The nanobody followed here covers a largely helical surface of a LysR family transcriptional regulator from Alphaproteobacteria. It lies along one helix, over the end of another and against the N-terminus, meeting hydrophobic side chains bordered by glutamates.

Target sequence, possibly a single domain: MEMFQVRYVLAAAKMLNFTKAATDCNVSQPALTKAVKTLEGELGAPLFHREGKRVLLSEFGRSILPHLQQIMQEAMQPGRHPFARA

Starting nanobody: DVQLVESGGGLVQAGGSLRLSCAASGFTVSNYYMYWGRQAPGKGREWVSGIQKGSDTTAYASSVKGRFTISRDNAKNTLYLQMNNLKPEDTALYYCVKLNSPRDSSGRYPTSLAYWGQGTQVTVSS

Predicted structure:
Amino acid sequence: MEMFQVRYVLAAAKMLNFTKAATDCNVSQPALTKAVKTLEGELGAPLFHREGKRVLLSEFGRSILPHLQQIMQEAMQPGRHPFARA
Amino acid sequence: DVQLVESGGGLVQAGGSLRLSCAASGFTVSNYYMYWGRQAPGKGREWVSGIQKGSDTTAYASSVKGRFTISRDNAKNTLYLQMNNLKPEDTALYYCVKLNSPRDSSGRYPTSLAYWGQGTQVTVSS
Repeated sequence: MEMFQVRYVLAAAKMLNFTKAATDCNVSQPALTKAVKTLEGELGAPLFHREGKRVLLSEFGRSILPHLQQIMQEAMQPGRHPFARA
Repeated sequence: DVQLVESGGGLVQAGGSLRLSCAASGFTVSNYYMYWGRQAPGKGREWVSGIQKGSDTTAYASSVKGRFTISRDNAKNTLYLQMNNLKPEDTALYYCVKLNSPRDSSGRYPTSLAYWGQGTQVTVSS
């Protein structure tokens, strides 16, 4: 797990559109999709569903989204990040 | 050391029941989001049910709601999945998962979001 992958997933969850999320993260859509699939592989379940061209959070995605947000929040704080250990 | 050991799988006829157990060591189960996932042969992995840290708040995939019940026994540090009215579609390897916390590893940055058990096979015959 890399922190940029968490950031990409959070952008996808906010926008529910992988193209817009990729633009927001200043990356290609394939790079964003790869990061999402990598984290889904680590978690053992999909975070998103596609219904036609719509992207939705899965039931699992909704249940763990607050945890991913907390990971990002704590990585931004002094003394808990790998490069900012207290 | 973190360890998750699933048990309770087996062969059961449709309409039957099984109770899966996930014995945990190296951490306190109630301090983490714990969940069951499953994977049928040749299919993608799916989330089945989860239980929130610090509370008894539970959630279920729509395919199992009303038939399966997740619970934990804090005295035994064990997670359970009670499976009733089993169907052939429930045939899968069932795995227990601990969702890692950003504060799990003092001095180490996250290497993985989750820790997995080995799984226990459930086979439902028609």

Every structure and outcome here is a computational prediction, untested by experiment. Residues are numbered sequentially along each chain, not by an antibody scheme. Each step makes substitutions in the incumbent, the best binder so far, and is compared with it.

## Step 1: L99I/Y109F

In the binder's CDR3, Leu99 rests against target Ile64 and His67, while Tyr109 has no lasting partner. Under L99I/Y109F, predicted affinity goes down. The binder shifts, Phe109 reaches target Pro82, and Ile99 keeps only Ile64. Branching nearer the backbone may suit this spot less well.

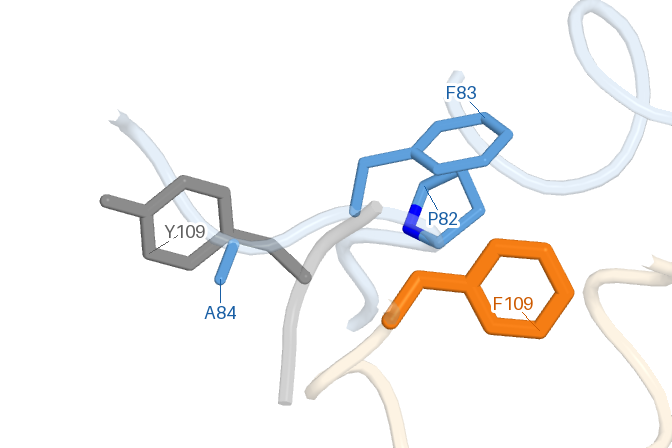
Y109F near target Pro82, Phe83 and Ala84, with the old binder laid onto the new pose (old side chain gray, new orange, target residues blue). Throughout, dashed lines are the polar contacts of just the one model drawn; the text goes by what most predictions agree on, which may be fewer bonds.

## Step 2: Y35E/P102Y/R103Q

Tyr35 in CDR1 hydrogen-bonds to the backbone of target Leu43 and touches Phe60. In CDR3, Pro102 meets target His67, Gln70, Ile71 and Glu74, and Arg103 forms a salt bridge with Glu74. With all three replaced, the target is predicted to be engaged far worse. No reliable binding mode emerges, though a charge beside Phe60 is one plausible cost.

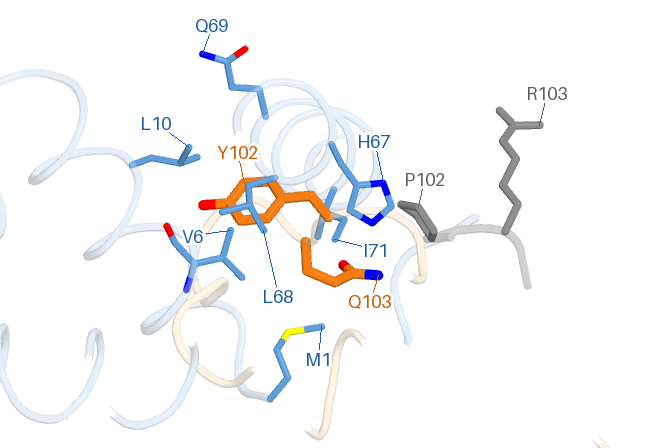
P102Y and R103Q, overlaid on the earlier pose, near target His67, Leu68 and Ile71.

## Step 3: Y35F/L99Q/Y109L

Here Tyr35 loses the hydroxyl that bonds to target Leu43, Leu99 turns polar beside target Ile64, and the unengaged Tyr109 becomes leucine. In the model, the binder appears to underperform the incumbent badly. Its placement is uncertain; the first two substitutions may have weakened neighboring anchors.

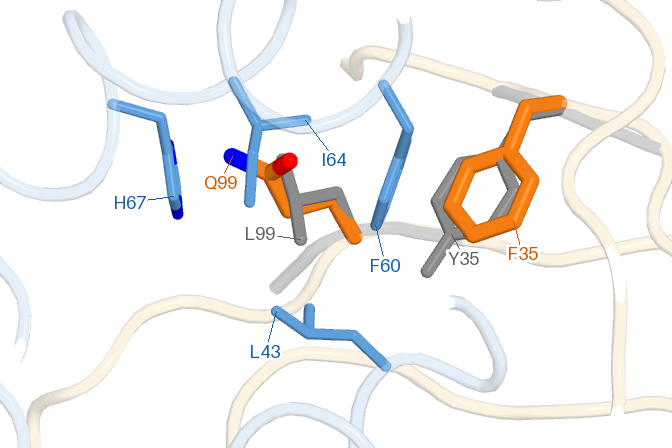
L99Q and Y35F, overlaid on the earlier pose, with target Leu43, Phe60, Ile64 and His67.

## Step 4: S101H/A114F

In CDR3, Ser101 makes no regular contact and Ala114 sits against target Leu43. In terms of predicted binding, S101H/A114F is a step backward. His101 grazes target Gln70, Phe114 meets Met1, and the displaced binder loses its Tyr35 contact with target Phe60. The ring may be too bulky for alanine's place.

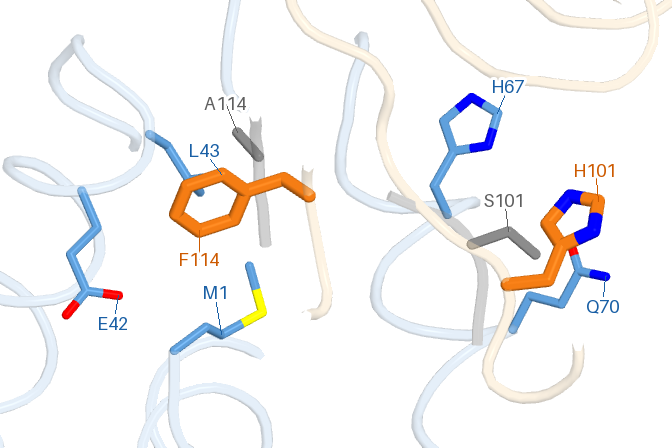
A114F and S101H with target Met1, Glu42, Leu43, His67 and Gln70.

## Step 5: G107V/S112E/L113F

CDR3's Gly107 is free of the target and Ser112 brushes its Met1 and Glu42. Leu113 nestles among target Met1, Leu39, Leu43 and Leu68, its backbone bonding to Glu42. Computationally, the variant binds very unfavorably compared with the incumbent. No dependable complex results. Glu112 might repel target Glu42, or valine might restrict the loop.

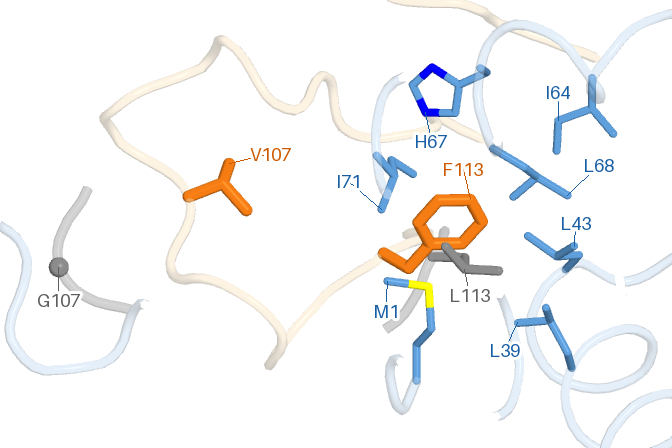
L113F and G107V with target Met1, Leu39, Leu43 and Leu68.

## Step 6: R103K/Y109N/L113F

Phenylalanine again enters Leu113's hydrophobic site, now with replacements for the unengaged Tyr109 and for Arg103, the partner of target Glu74. Under these substitutions, predicted affinity holds steady, and the incumbent stays. In a shifted complex, Phe113 touches target Met1, Glu2, Gln5, Val6 and Leu39, while Lys103 meets Glu74 without a salt bridge. Phe113 alone therefore seems unlikely to explain step 5.

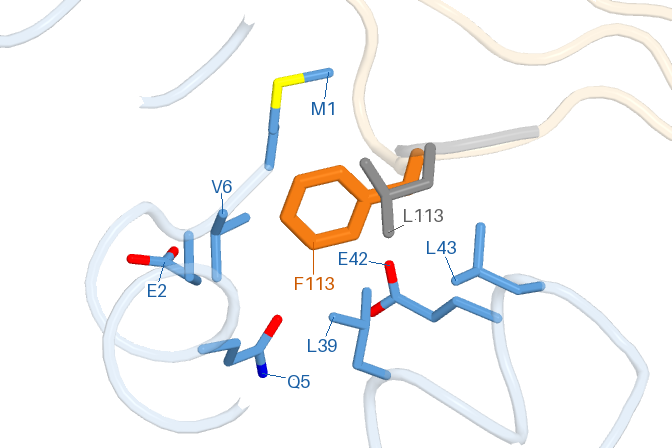
L113F among target Met1, Glu2, Gln5, Val6 and Leu39.

## Step 7: Y33S/L99W/L113Y

Tyr33 in CDR1 hydrogen-bonds to target Ser63 and, like Leu99, leans on Ile64; Leu113 lies by target Leu39 and Leu43. With Y33S/L99W/L113Y in place, modelled engagement is much poorer. The binder finds no convincing position. Removing one ring while adding two probably reshapes the hydrophobic face too much.

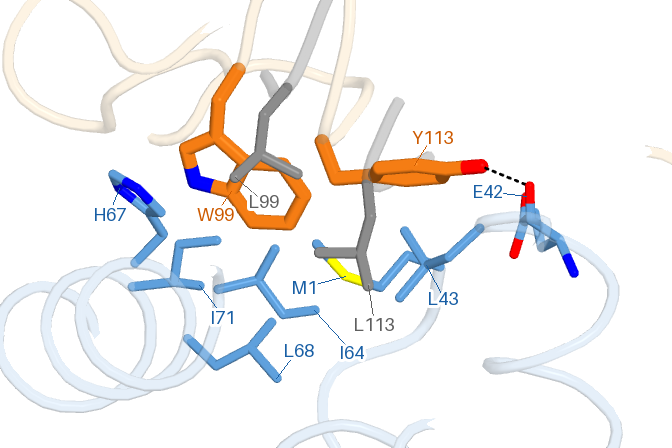
L113Y and L99W with target Leu43, Ile64, His67 and Leu68.

## Step 8: Y33F/S112N/A114V

Tyr33 gives up the hydroxyl that bonds to target Ser63, Ser112 changes at the fringe near Glu42, and Ala114 grows beside Leu43. The variant appears to match the incumbent in the model and is not kept. Phe33 lies against target Ser63, Ile64 and His67, and Val114 retains Leu43. At position 33, the ring may matter more than the hydroxyl.

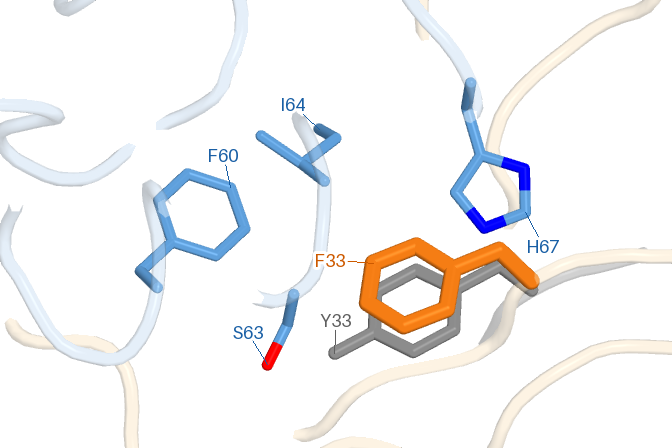
Y33F with target Phe60, Ser63, Ile64 and His67.

## Step 9: Y35L/L99T

Tyr35 and Leu99, which together cover target Leu43, Phe60, Ile64 and His67, both shrink. For predicted binding, this is a large step backward. The binder docks differently, with Leu35 on target Phe83 and Thr99 unengaged, suggesting that the pair helps fix the original orientation.

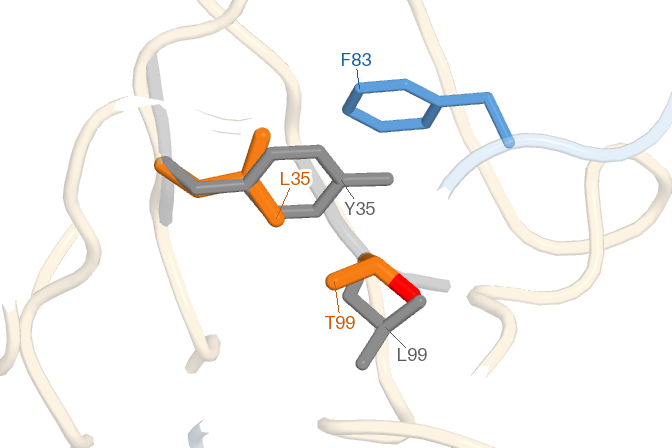
Y35L and L99T near target Phe83, with the old binder laid onto the new pose.

## Step 10: L99A/P102E

Leu99 and Pro102 follow the target helix from Ile64 to Glu74. Computationally, the binder carrying L99A/P102E binds far less favorably than the incumbent. Its position cannot be trusted, but alanine plausibly leaves a gap, and glutamate would bring like charge toward target Glu74.

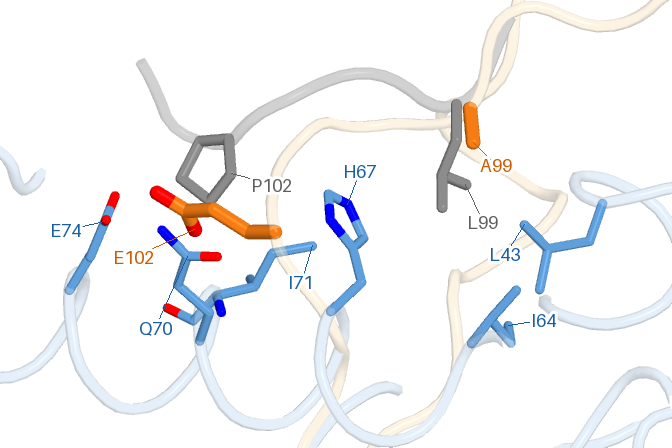
P102E and L99A, overlaid on the earlier pose, with target Ile64, His67, Ile71 and Glu74.

## Step 11: R103S/Y109H/S112N

Arg103 pairs with target Glu74, whereas Tyr109 and Ser112 contribute little contact. Under R103S/Y109H/S112N, expected affinity is about unchanged, so the incumbent remains. Ser103 and His109 hold no partner, and Asn112 skims target Glu42. The salt bridge seems dispensable, perhaps because water competes for such charges.

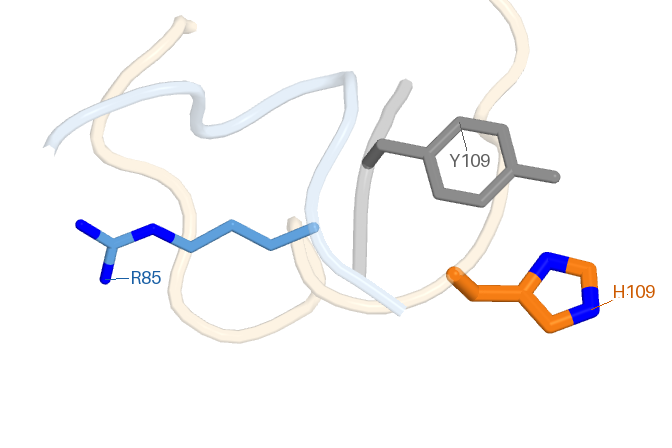
Y109H near target Arg85, with the old binder laid onto the new pose.

## Step 12: Y35Q/T111Y

Tyr35 bonds to the backbone of target Leu43, and CDR3's Thr111 pairs backbone to backbone with target Met1. With Y35Q/T111Y in place, the target is predicted to be engaged worse. Gln35 still touches target Phe60 and Tyr111 brushes Met1 and Glu42, but both hydrogen bonds disappear, which likely contributes.

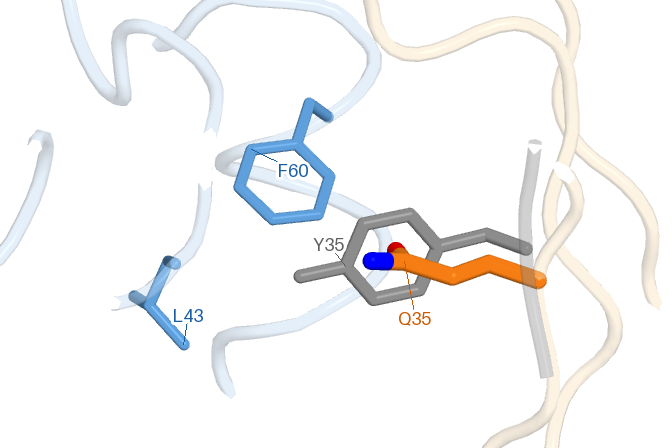
Y35Q with target Leu43 and Phe60.

## Step 13: L99H/P110I

Leu99 contacts target Ile64 and His67, and Pro110 in CDR3 rests on target Met1. With L99H/P110I, the modelled binder falls far short of the incumbent. No credible arrangement is found. A polar ring may fit poorly beside Ile64, though the proline's loss could also matter.

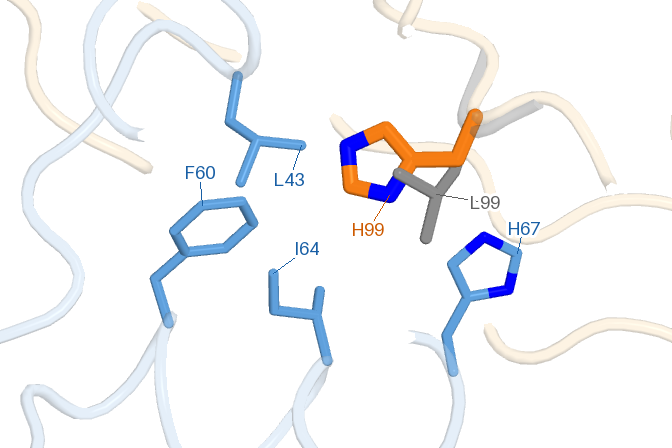
L99H, overlaid on the earlier pose, with target Leu43, Phe60, Ile64 and His67.

## Step 14: L99I/S106Y

Isoleucine again replaces Leu99 beside target Ile64 and His67, this time with a change at CDR3's unengaged Ser106. In predicted binding, the pair is a setback. Ile99 keeps both contacts and Tyr106 adds none, but framework Tyr95 and Trp116 lose hydrogen bonds to the target backbone. Leucine's exact shape may help seat the binder, although no variant changes it alone.

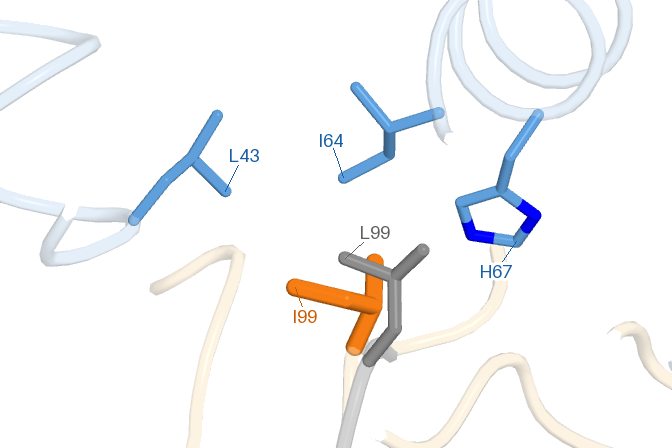
L99I with target Leu43, Ile64 and His67.

## Step 15: P102L/D104F/Y109L

Pro102 touches target His67, Gln70, Ile71 and Glu74, while Asp104 and Tyr109 have no consistent partners. Computationally, this variant binds favorably compared with the incumbent and replaces it. Leu102 lies against target Ile71, Glu74 and Ala75, Leu109 reaches Met3, and binder Gln52 gains a hydrogen bond to target His67. Phe104 remains unengaged. Added hydrophobic contact may explain the gain, but the three effects cannot be separated.

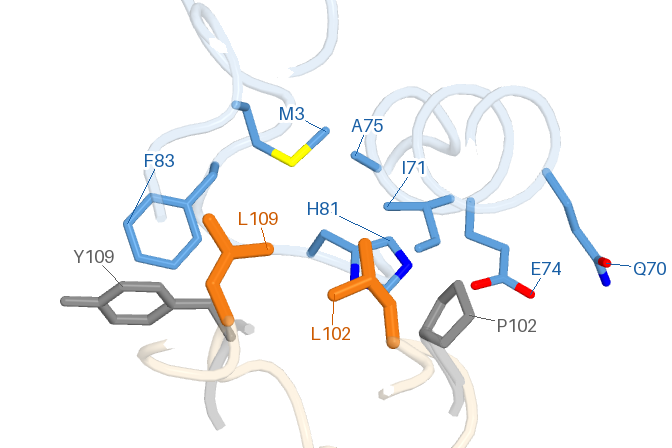
P102L and Y109L with target Met3, Ile71, Glu74 and Ala75.

## Step 16: T111N/A114V

In the new incumbent, Thr111 keeps its backbone bond with target Met1, and Ala114 only grazes Glu42 and Leu43. Under T111N/A114V, predicted affinity goes up, and both are carried forward. Asn111 preserves the bond and Val114 settles against target Glu42. Modest extra bulk may improve the fit, though A114V came with no net gain in step 8, so its companions probably matter.

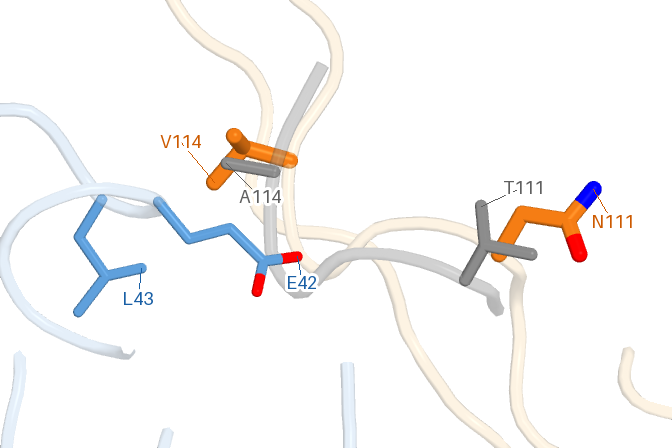
A114V and T111N with target Glu42 and Leu43.

## Step 17: Q52R/K53R/S55T

In CDR2, Gln52 hydrogen-bonds to target His67 and the Ser63 backbone, Lys53 touches His67 and bonds to Gln70, and Ser55 is free. With these three replaced, predicted engagement is far weaker. Both arginines merely skim the helix, and those hydrogen bonds vanish. Arg52 may be too long for glutamine's place, and its charge lies near target Arg62.

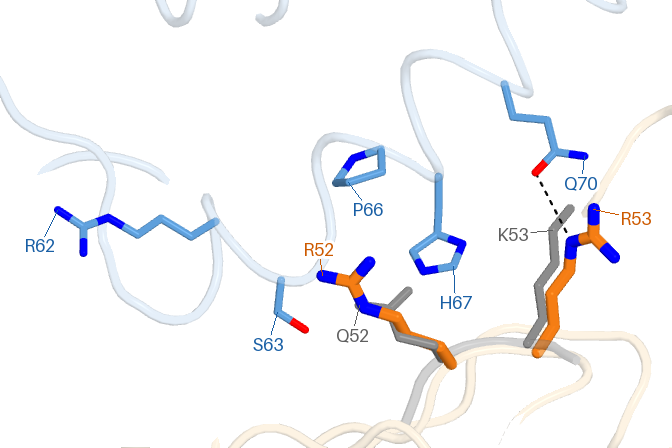
Q52R and K53R with target Arg62, Ser63, Pro66, His67 and Gln70.

## Step 18: N100Q/N111R/V114T

CDR3's Asn100 grazes target Ile71, Asn111 bonds to the Met1 backbone, and Val114 touches Glu42. In the model, this variant appears to underperform the incumbent. Thr114 gains a hydrogen bond to the backbone of target Glu42, but Arg111 loses the Met1 bond and binder Leu102 leaves target Ile71. As in step 12, a large residue at 111 may disturb the backbone pairing.

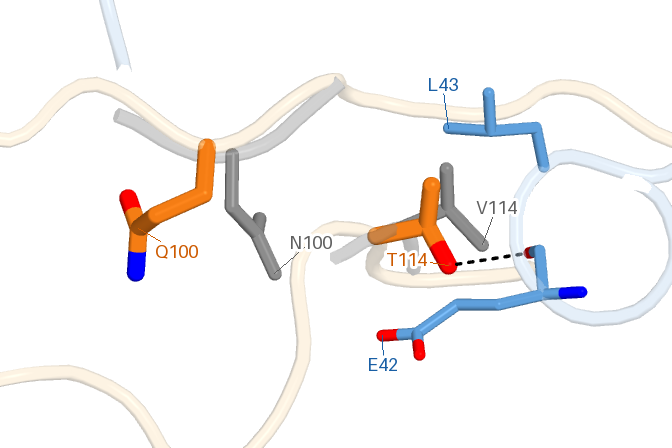
V114T and N100Q with target Glu42 and Leu43.

## Step 19: K53R/S106G/P110L

Lys53 touches target His67 and bonds to Gln70, Ser106 has no partner, and Pro110 lightly meets target Met1. In terms of predicted binding, K53R/S106G/P110L is an improvement and becomes the incumbent. Arg53 keeps the Gln70 bond and adds a salt bridge to target Glu74. Gly106 and Leu110 make little or no contact, but the binder shifts, bringing Leu102 onto target Met72 and Phe104 onto Met3. A more flexible CDR3 may permit this. The result also suggests that K53R alone does not explain step 17.

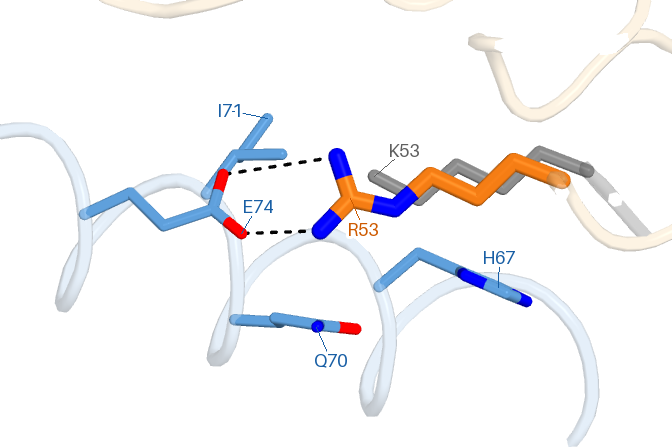
K53R with target His67, Gln70, Ile71 and Glu74.

## What this target wants

The best design combines the substitutions from steps 15, 16 and 19. It is predicted to bind far better than the start, with a confidently modelled interface.

Final sequence: DVQLVESGGGLVQAGGSLRLSCAASGFTVSNYYMYWGRQAPGKGREWVSGIQRGSDTTAYASSVKGRFTISRDNAKNTLYLQMNNLKPEDTALYYCVKLNSLRFSGGRLLNSLVYWGQGTQVTVSS

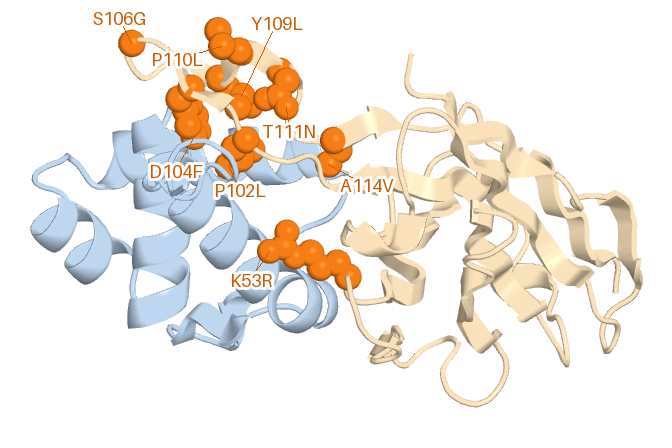
The whole final complex, with the target pale blue, the binder pale orange and side chains that differ from the start as orange spheres.

The predictions favor a hydrophobic center over target Leu43, Phe60, Ile64 and His67. The binder supplies an aromatic ring at 33, tyrosine at 35 for both ring contact and a backbone hydrogen bond, and leucine at 99. Every variant altering 35 or 99 fares worse, though always alongside other changes. Framework Trp47 and Trp116 flank this center, and binder Leu113 covers target Met1, Leu39 and Leu43, where phenylalanine can also be tolerated.

Farther along, the predictions favor hydrophobic CDR3 residues: Leu102 and Phe104 cover target Met3, Ile71, Met72 and Ala75, while Gly107 and Leu109 pair with the target's N-terminal backbone. Compact side chains suit binder positions 111 and 114. In CDR2, glutamine at 52 suits target His67, and arginine at 53 reaches Gln70 and Glu74, whereas the original salt bridge from 103 seems optional.

The modelled losses argue against replacing Tyr35 or Leu99, placing acidic residues near the target's glutamates, and crowding binder positions 52, 111 or 114 with large side chains.